# Swaps on a Two-Helix Minibinder for a Streptomyces CHAD Domain

The target is a CHAD domain-containing protein from Streptomyces. The binder covers a helical surface on it, where a greasy, aromatic strip runs between charged patches. The structures and the binding outcomes here all come from computation; nothing has been measured.

Target sequence: MRASQRDADTLTAFEPLRYGARHLLATAETQLAQLPENTVQSRWVYQLGVLRDALDRLDELHEQWLETRDALPATARPGTADFDDALAEHHAESWSYLDDWATHGKALREINSAARKARSPLAPIPVPAPVRRSAARK

Starting binder, 74 residues: NKKKYKYRKVLFKFIKFLLLLALDILDDDKDDDDDDDDDDDILLFLFEAAKAAVAKILEVEEEEEEEEEEEEEA

The two are predicted to dock like this:
């Protein structure tokens, strides 16, 4: 049986993805904080919060899976009920947070696009907002 | 096994989204290529990691289909 090897291979491949996703999220949070308020969609704040919570939960669930796997008896091999039920529970707890990223991740592209437009000198400039930190922008 | 298939389907969507996002940001950064090489390195790392993760998911799906066939015969 190769189920534990497949599980280990899947987890190893996933680690850099969480790291990269966290970097992309941090970039978008910085971009959002610097955008003029009249260019910001209010849902973006909510969506970034969902994405951040999902990553934090995925990290926690990964650590919980490692603890659960290590606590299983030696007889609980892949294919037995003990192992398969624990892995299924881990998948059931994890998939909704992955789905959060698939559903709401478009906010990262939208925020990046808005930030790029705010840098463009050819774009029409929205009504200037006197309270923004746009003094560093032209 | 429904939970397993749902997890993998969503995992694939997540990886595909990260690939598309990384490519989109890399294209936007071409005009400003002096000092942001660290960000490009992270995005390229993510791109390669996402390709490897897709390959692993497909390999796992093939191996589990083989195991399910063997269990039905036993």
């Amino acid at each position: 049986m190769r189920a534990s090897q497949r599980d280990a291979d899947t987890l190893t491949a996933f680690e850099p993805l969480r790291y990269g996703a966290r970097h992309l999220l941090a970039t978008a949070e910085t971009q959002l904080a610097q955008l003029p308020e009249n260019t910001v969609q209010s849902r973006w704040v909510y969506q970034l919060g969902v994405l951040r919570d999902a990553l934090d939960r995925l990290d926690e669930l990964h650590e919980q899976w490692l603890e659960t796997r290590d606590a299983l008896p030696a007889t609980a091999r892949p294919g037995t009920a003990d192992f398969d039920d624990a892995l299924a529970e881990h998948h059931a707890e994890s998939w909704s947070y992955l789905d959060d990223w698939a559903t709401h991740g478009k906010a990262l592209r939208e925020i990046n696009s808005a930030a790029r437009k705010a840098r463009s000198p050819l774009a029409p400039i929205p009504v200037p907002a006197p309270v923004r930190r746009s003094a560093a922008r032209k | 096994n429904k939970k397993k298939y749902k997890y993998r389907k969503v995992l694939f969507k997540f990886i595909k989204f990260l690939l598309l996002l990384a490519l989109d940001i890399l294209d936007d950064d071409k005009d400003d290529d002096d000092d942001d090489d660290d960000d490009d390195d992270i995005l390229l790392f993510l791109f390669e990691a996402a390709k490897a993760a897709v390959a692993k998911i497909l390999e796992v799906e093939e191996e589990e289909e083989e195991e399910e066939e063997e269990e039905e015969e036993a």

On the target, the strip includes Phe14, Leu17, Leu24, Trp95, Leu98 and Trp101. Around it lie basic residues such as Arg6, Arg109 and Arg116, and acidic ones such as Asp7, Glu89 and Asp99.

The binder lays two helices across this surface. Helix 1 supplies Tyr7, Val10, Leu11, Phe14, Leu18 and Leu21 to the strip. Helix 2 sets Ile42, Phe45, Leu46 and Ala49 against target residues including Pro16, Leu17 and His23, while its Glu67 forms a salt bridge with target Arg6. Each variant below is compared with the parent, the best design so far. The starting binder is the first parent.

## F14W/I42V

What happens to affinity for the target when F14W/I42V is introduced into the binder?

Prediction: affinity holds steady, and the parent stays. Binder Phe14, in helix 1, sits against target Phe14, Ala21, Leu98 and Trp101. Trp14 gives up target Phe14 but reaches Leu17 and Arg18. In helix 2, Val42 keeps Ile42's contact with target His23. A likely reason is that position 14 still offers a large aromatic ring to a greasy patch.

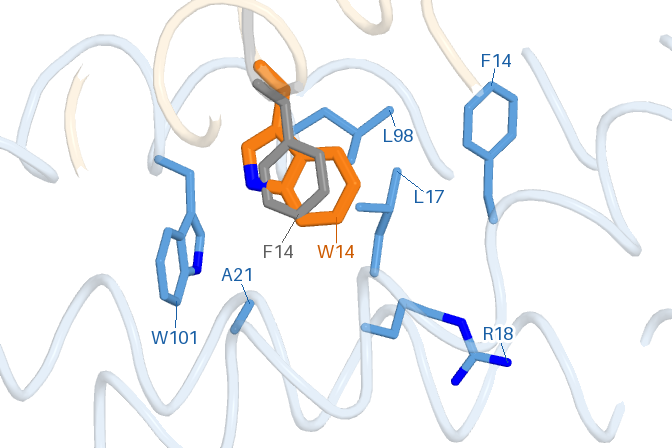
Close-up of F14W with target residues Phe14, Leu17, Trp101 and neighbors; the old side chain is gray, the new one orange and the target blue. Only one of the repeated predictions is pictured each time, with dashes for its possible hydrogen bonds; the text counts only contacts that most of the models share.

## F14N/E64D

Would F14N/E64D be a gain or a loss for binding to the target?

Prediction: a loss, so the parent is unchanged. Phe14 fills the same aromatic patch as before, while Glu64, in helix 2, only grazes target Arg6. The model cannot place either new side chain reliably. Asparagine is small and polar, which probably suits this greasy patch poorly, but the two swaps are not tested apart.

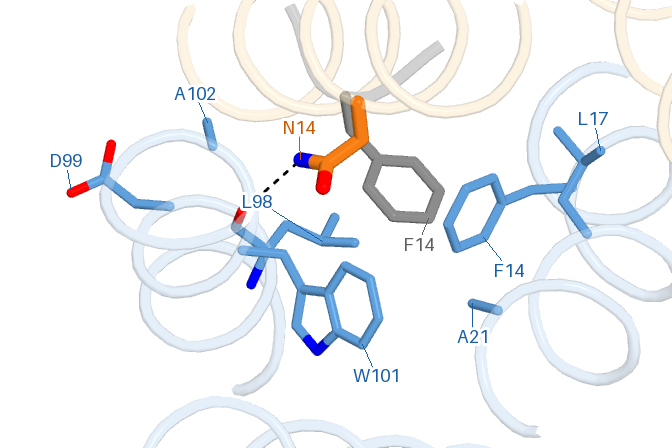
Close-up of F14N with target residues Phe14, Leu17, Leu98 and Trp101 among those drawn.

## Y7F/F45T

In the computational model, does Y7F/F45T tighten or loosen the complex with the target?

Prediction: neither; the complex scarcely changes and the parent stays. In helix 1, Phe7 keeps all of Tyr7's contacts: target His91, Ser94, Trp95 and Leu98. In helix 2, Phe45 leans on target Pro16, and Thr45 loses that contact. Phe7 keeps the aromatic ring, which may be what matters there, and the lost Pro16 contact carries no visible predicted cost.

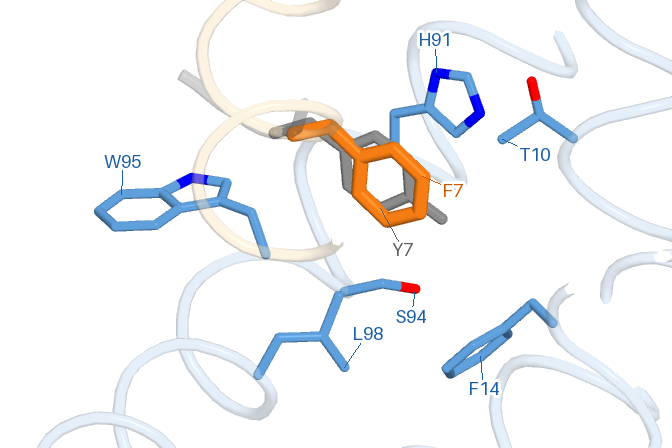
Close-up of Y7F with target residues His91, Ser94, Trp95 and Leu98 among those drawn.

## Y7F/D31K

What happens to affinity for the target when Y7F/D31K is introduced into the binder?

Prediction: affinity again holds steady, with no change of parent. Phe7 still meets target His91, Trp95 and Leu98, though not Ser94. Position 31 lies in the loop and has no lasting target contact as either aspartate or lysine. Binder Lys13 gains a salt bridge with target Asp99, yet the predicted ranking does not move.

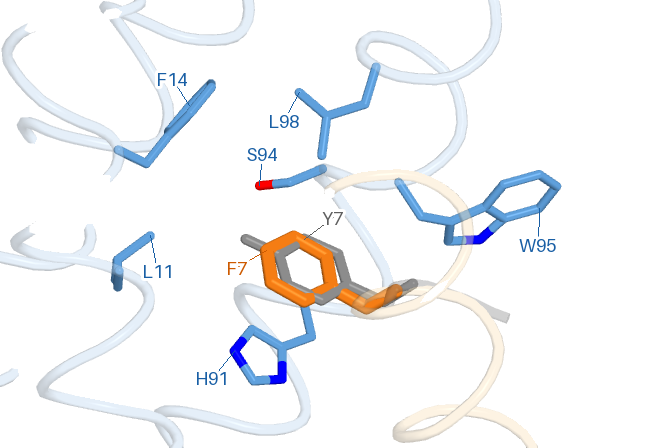
Close-up of Y7F, here made alongside D31K, with target residues His91, Ser94, Trp95 and Leu98 among those drawn.

## K4D/D32E

Would K4D/D32E be a gain or a loss for binding to the target?

Prediction: a gain, and this variant becomes the new parent. Near the start of helix 1, Lys4 only skims target His91. Asp4 settles against His91 and hydrogen-bonds to it, despite lying near target Asp7, a like charge. Position 32, in the loop, touches nothing steadily before or after. Binder Lys3 and Lys13 also gain salt bridges, with target Glu89 and Asp99. The new polar contact with His91 may help, though the swaps arrive together.

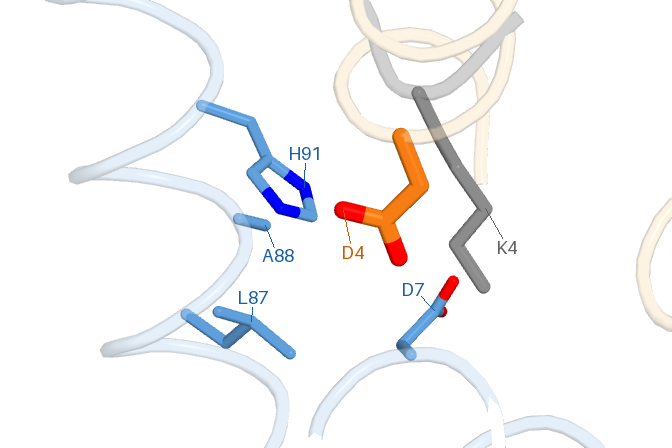
Close-up of K4D with target residues Asp7, Leu87, Ala88 and His91.

## I25T/I42T

In the computational model, does I25T/I42T tighten or loosen the complex with the target?

Prediction: neither; the modelled complex ranks about level with the parent, which is kept. Ile25, near the end of helix 1, lightly touches target Leu24 and Asn112; Thr25 keeps only the Leu24 touch. Thr42 still rests on His23. Elsewhere, binder Phe17 gains a contact with target Arg109, and binder Asp24 a salt bridge with it. With so little contact at position 25 to begin with, there is perhaps little to lose.

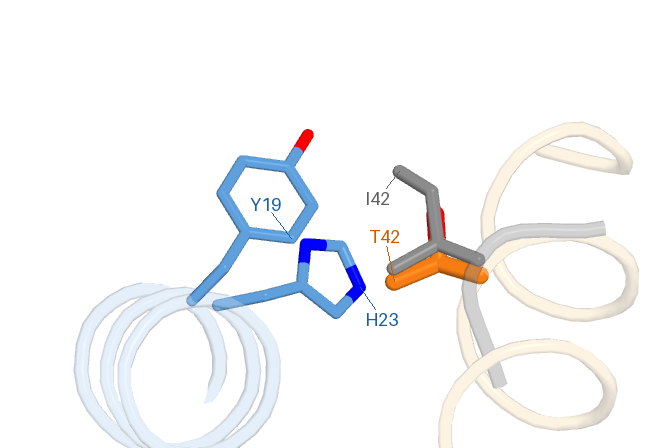
Close-up of I42T with target residues Tyr19 and His23.

## Y7H

What happens to affinity for the target when Y7H is introduced into the binder?

Prediction: affinity falls, and Tyr7 stays in the parent. His7 still lies against target His91, Trp95 and Leu98, losing only Ser94. That loss is a weak explanation, since a Y7F variant also lost Ser94 without a predicted penalty. Histidine's smaller, more polar ring may simply be a poorer match for Trp95 and Leu98.

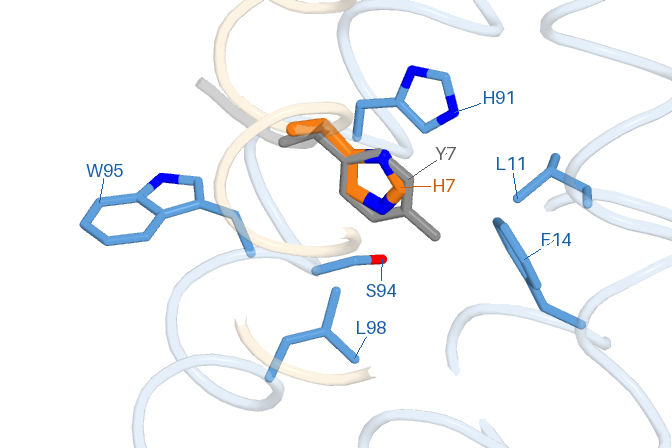
Close-up of Y7H with target residues His91, Ser94, Trp95 and Leu98 among those drawn.

## D4Q

Would D4Q be a gain or a loss for binding to the target?

Prediction: a loss, so Asp4 remains in the parent. Asp4 touches target His91 and hydrogen-bonds to it. Gln4 drops both interactions and rests on target Asp7 instead. Removing the negative charge relieves the clash of like charges with Asp7, but that does not rescue the variant. The lost bond to His91 is the likelier reason.

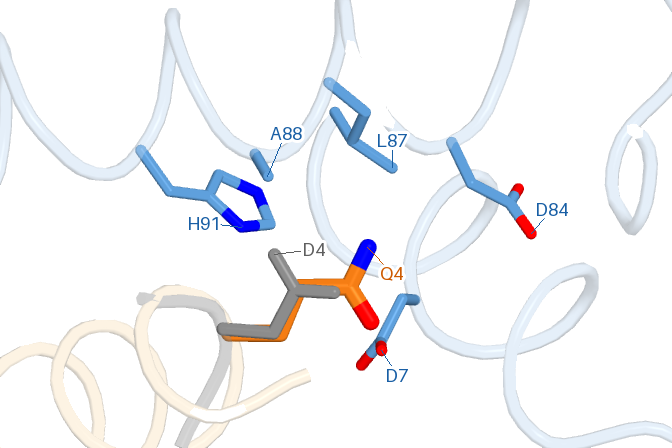
Close-up of D4Q with target residues Asp7, Asp84, Leu87, Ala88 and His91.

## I57Q

In the computational model, does I57Q tighten or loosen the complex with the target?

Prediction: it loosens the complex, and the parent keeps Ile57. This helix 2 residue merely brushes target Thr10, and Gln57 has no steady contact at all. Binder Glu63 also loses its contact with target Arg6. These changes are small, so the contacts explain the predicted drop only in part.

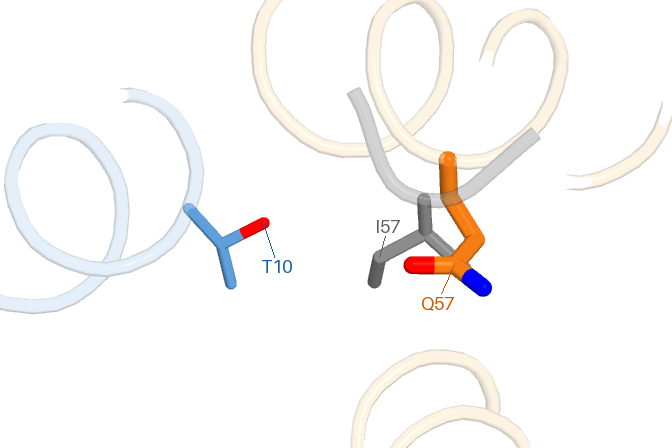
Close-up of I57Q with target residue Thr10.

## L11H/D28E

What happens to affinity for the target when L11H/D28E is introduced into the binder?

Prediction: affinity falls a long way, and the parent is retained. Leu11, in helix 1, presses on target Phe14 and Leu98; Asp28, in the loop, lies against target Arg116. Neither replacement has a dependable position in the model. Histidine is more polar than leucine and may fit the greasy strip badly, but this pair cannot show how much each swap contributes.

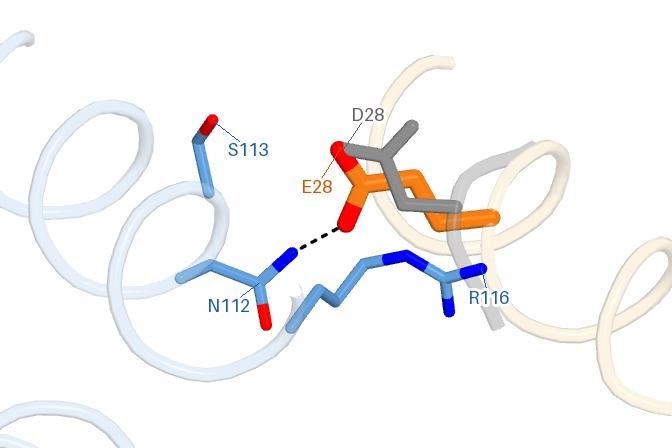
Close-up of D28E with target residues Asn112, Ser113 and Arg116.

## Y7F/I25M

Would Y7F/I25M be a gain or a loss for binding to the target?

Prediction: a gain, and this variant is the parent from here on. Phe7 keeps Tyr7's four contacts and adds target Leu11. Met25 turns Ile25's light touches into firm contact with target Leu24, Thr27, Ala28 and Asn112. Binder Phe45 also gains Tyr19, while binder Leu18 lets go of Trp101. Y7F twice left the predicted ranking level in other pairs, so the longer Met25 is the likelier source, though no variant isolates it.

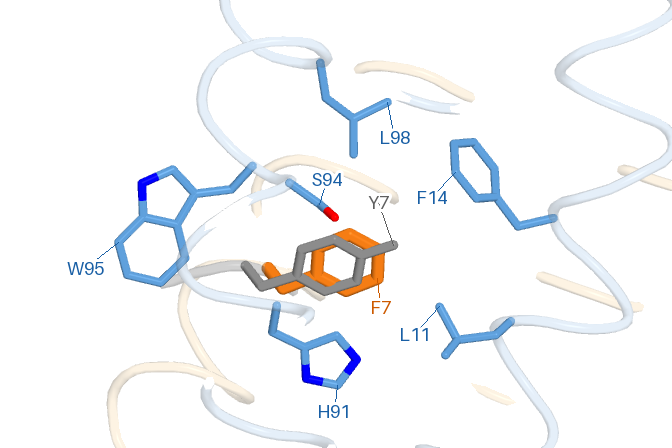
Close-up of Y7F, here made alongside I25M, with target residues Leu11, Phe14, His91, Trp95 and Leu98 among those drawn.

## F14Y/L46M

In the computational model, does F14Y/L46M tighten or loosen the complex with the target?

Prediction: it loosens the complex, leaving the parent in place. Tyr14 holds the same target neighbors as Phe14: Phe14, Leu98 and Trp101. In helix 2, Met46 keeps Gly20 but trades Leu17 for Leu24. Farther away, binder Lys3 loses its salt bridge with target Glu89, and binder Val60 its contact with Asp7. The contacts do not single out a cause.

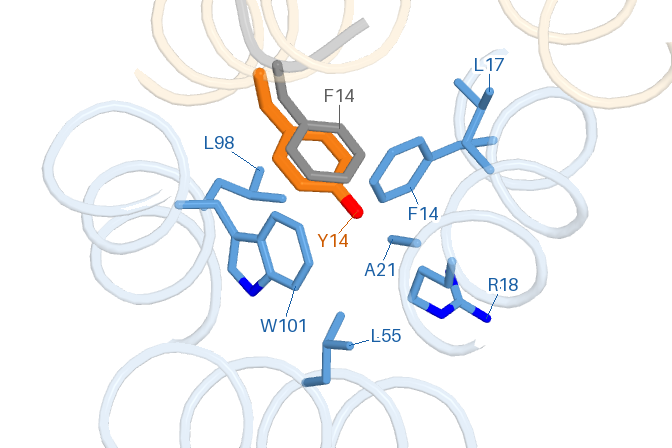
Close-up of F14Y with target residues Phe14, Leu17, Leu98 and Trp101 among those drawn.

## R8K

What happens to affinity for the target when R8K is introduced into the binder?

Prediction: affinity falls sharply, so Arg8 stays. In helix 1, Arg8 forms a salt bridge with target Asp7, whereas Lys8 has no steady target contact. Binder Lys3 also loses its salt bridge with Glu89, and Asp4 its contact with His91. Both side chains are positive, so charge alone seems insufficient; arginine's larger charged group may be what secures Asp7.

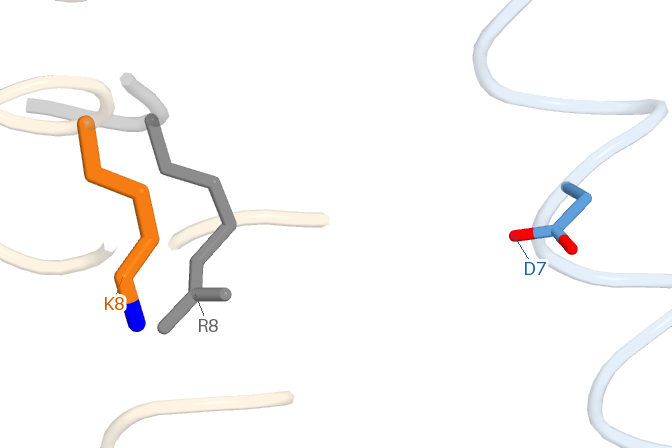
Close-up of R8K with target residue Asp7.

## V10L

Would V10L be a gain or a loss for binding to the target?

Prediction: a gain, and a large one; the V10L variant becomes the parent. In helix 1, Val10 touches target Trp95, Leu98 and Asp99. Leu10 keeps the first two and leaves Asp99. The backbone of binder Lys3 gains a hydrogen bond to Trp95, and Phe7 moves from Trp95 to target Phe14. The Lys13 salt bridge with Asp99 disappears. Leucine's larger greasy side chain plausibly suits Trp95 and Leu98 better.

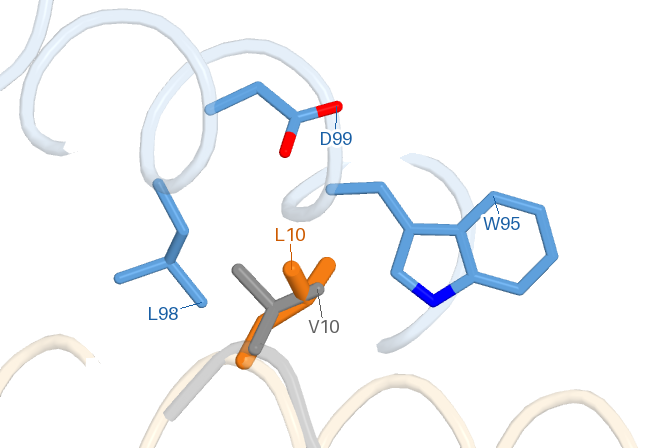
Close-up of V10L with target residues Trp95, Leu98 and Asp99.

## K3L/A22V

In the computational model, does K3L/A22V tighten or loosen the complex with the target?

Prediction: it loosens the complex severely, and the parent stands. At the start of helix 1, Lys3 touches target Ala88, Ala92 and Trp95 and forms a salt bridge with Glu89. Leu3 keeps only Ala92. Val22, later in the helix, gains firmer contact with target Leu24. An uncharged leucine cannot replace the salt bridge, a probable part of the loss, but the swaps are not separated.

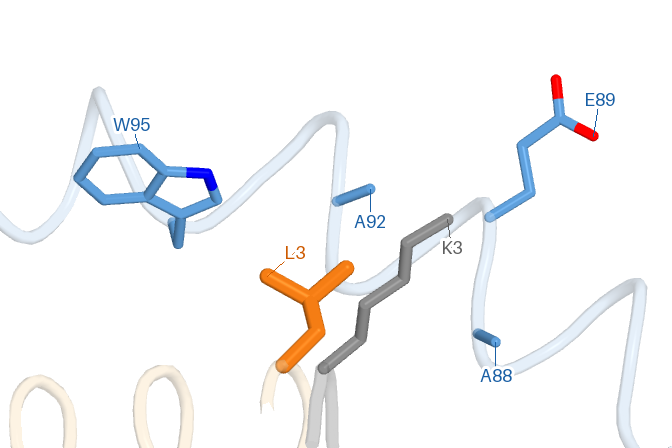
Close-up of K3L with target residues Ala88, Glu89, Ala92 and Trp95.

## D4F/V60K

What happens to affinity for the target when D4F/V60K is introduced into the binder?

Prediction: affinity falls heavily, with the parent unchanged. Phe4 still touches target Asp7, Ala88 and His91 and adds Leu87, but it loses Asp4's hydrogen bond to His91. In helix 2, Lys60 leaves Arg6 and forms a salt bridge with Asp7. Binder Lys3 loses its salt bridge with Glu89. Phenylalanine's side chain cannot hydrogen-bond to His91, which may contribute, though V60K clouds the picture.

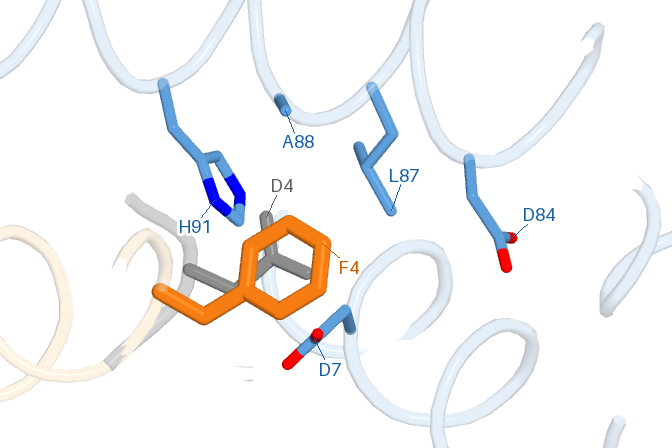
Close-up of D4F with target residues Asp7, Asp84, Leu87, Ala88 and His91.

## L11G

Would L11G be a gain or a loss for binding to the target?

Prediction: a loss, so Leu11 is kept. Leu11 rests on target Phe14, and Gly11 barely meets Phe14 or Leu98. Binder Ile15 picks up a contact with Phe14, but this does not make up the predicted deficit. The simplest reading is that glycine, with no side chain to offer, leaves the greasy surface underfilled.

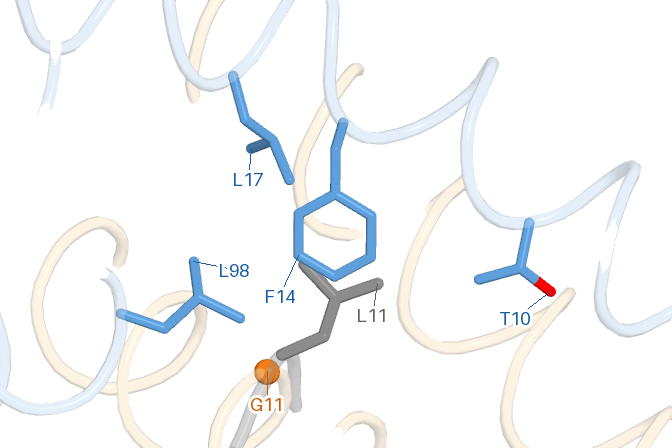
Close-up of L11G with target residues Thr10, Phe14, Leu17 and Leu98.

## K56R

In the computational model, does K56R tighten or loosen the complex with the target?

Prediction: neither; the variant ranks about level and the parent remains. In helix 2, Lys56 touches target Asp9 and Thr10 and lies near Arg6, a like charge. Arg56 keeps Thr10 but not Asp9. The positive charge is preserved, which may be why little changes.

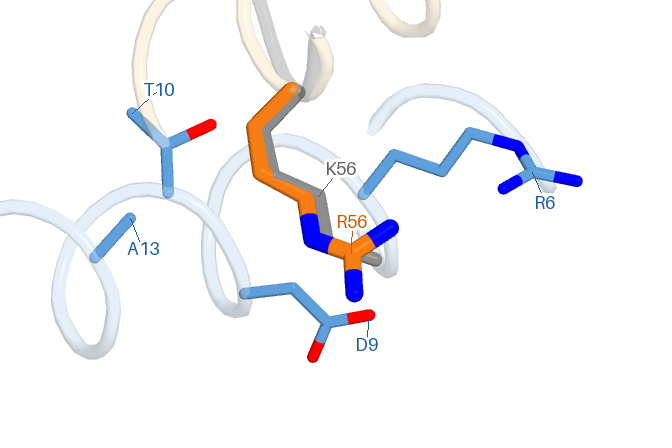
Close-up of K56R with target residues Arg6, Asp9, Thr10 and Ala13.

## The best design

The V10L variant is the best overall, with a large predicted gain over the starting binder. It carries K4D, D32E, Y7F, I25M and V10L.

Final binder sequence: NKKDYKFRKLLFKFIKFLLLLALDMLDDDKDEDDDDDDDDDILLFLFEAAKAAVAKILEVEEEEEEEEEEEEEA

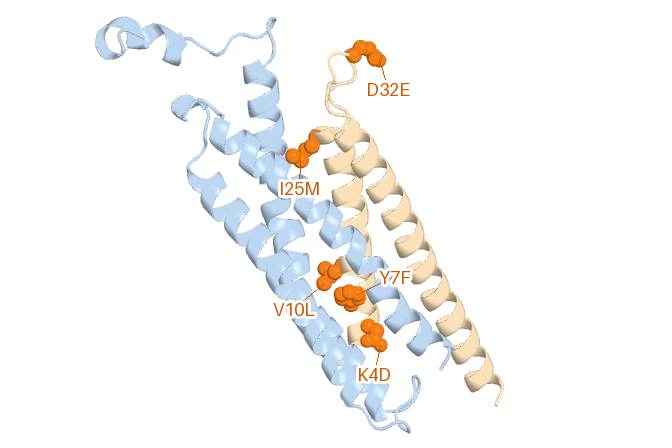
The whole final complex, with the target pale blue, the binder pale orange, and side chains that differ from the start shown as orange spheres.

## What this target wants from a binder

The predictions favor a helix 1 that is greasy in the middle and carefully charged at its start. Leucine at position 10 has the clearest support, because V10L is tested alone. Leucine also looks right at 11, where glycine alone is worse and histidine fails in a pair. Position 7 accepts tyrosine or phenylalanine but not histidine. Position 14 wants a large aromatic: phenylalanine and tryptophan rank alike, while asparagine and tyrosine do worse, each with a partner swap that may share the blame. Methionine at 25 probably helps by reaching farther over the target.

At the charged end, the predictions favor Asp4 beside target His91 and Arg8 facing target Asp7, where even lysine falls short. Lys3, opposite Glu89, looks valuable, though its only replacement came with a second swap.

Helix 2 appears more forgiving at some positions. Isoleucine, valine and threonine all serve at 42, threonine at 45 shows no clear cost in its pair, and lysine or arginine works at 56. Ile57 is better left alone. The acidic residues near target Arg2 and Arg6 make sensible charge pairs, but apart from the paired E64D they are untested.

What to avoid, on these predictions, is a polar or missing side chain against the greasy strip, or the loss of a well-matched charge at the start of helix 1. Added contacts are no guarantee: several variants gain some and still rank worse.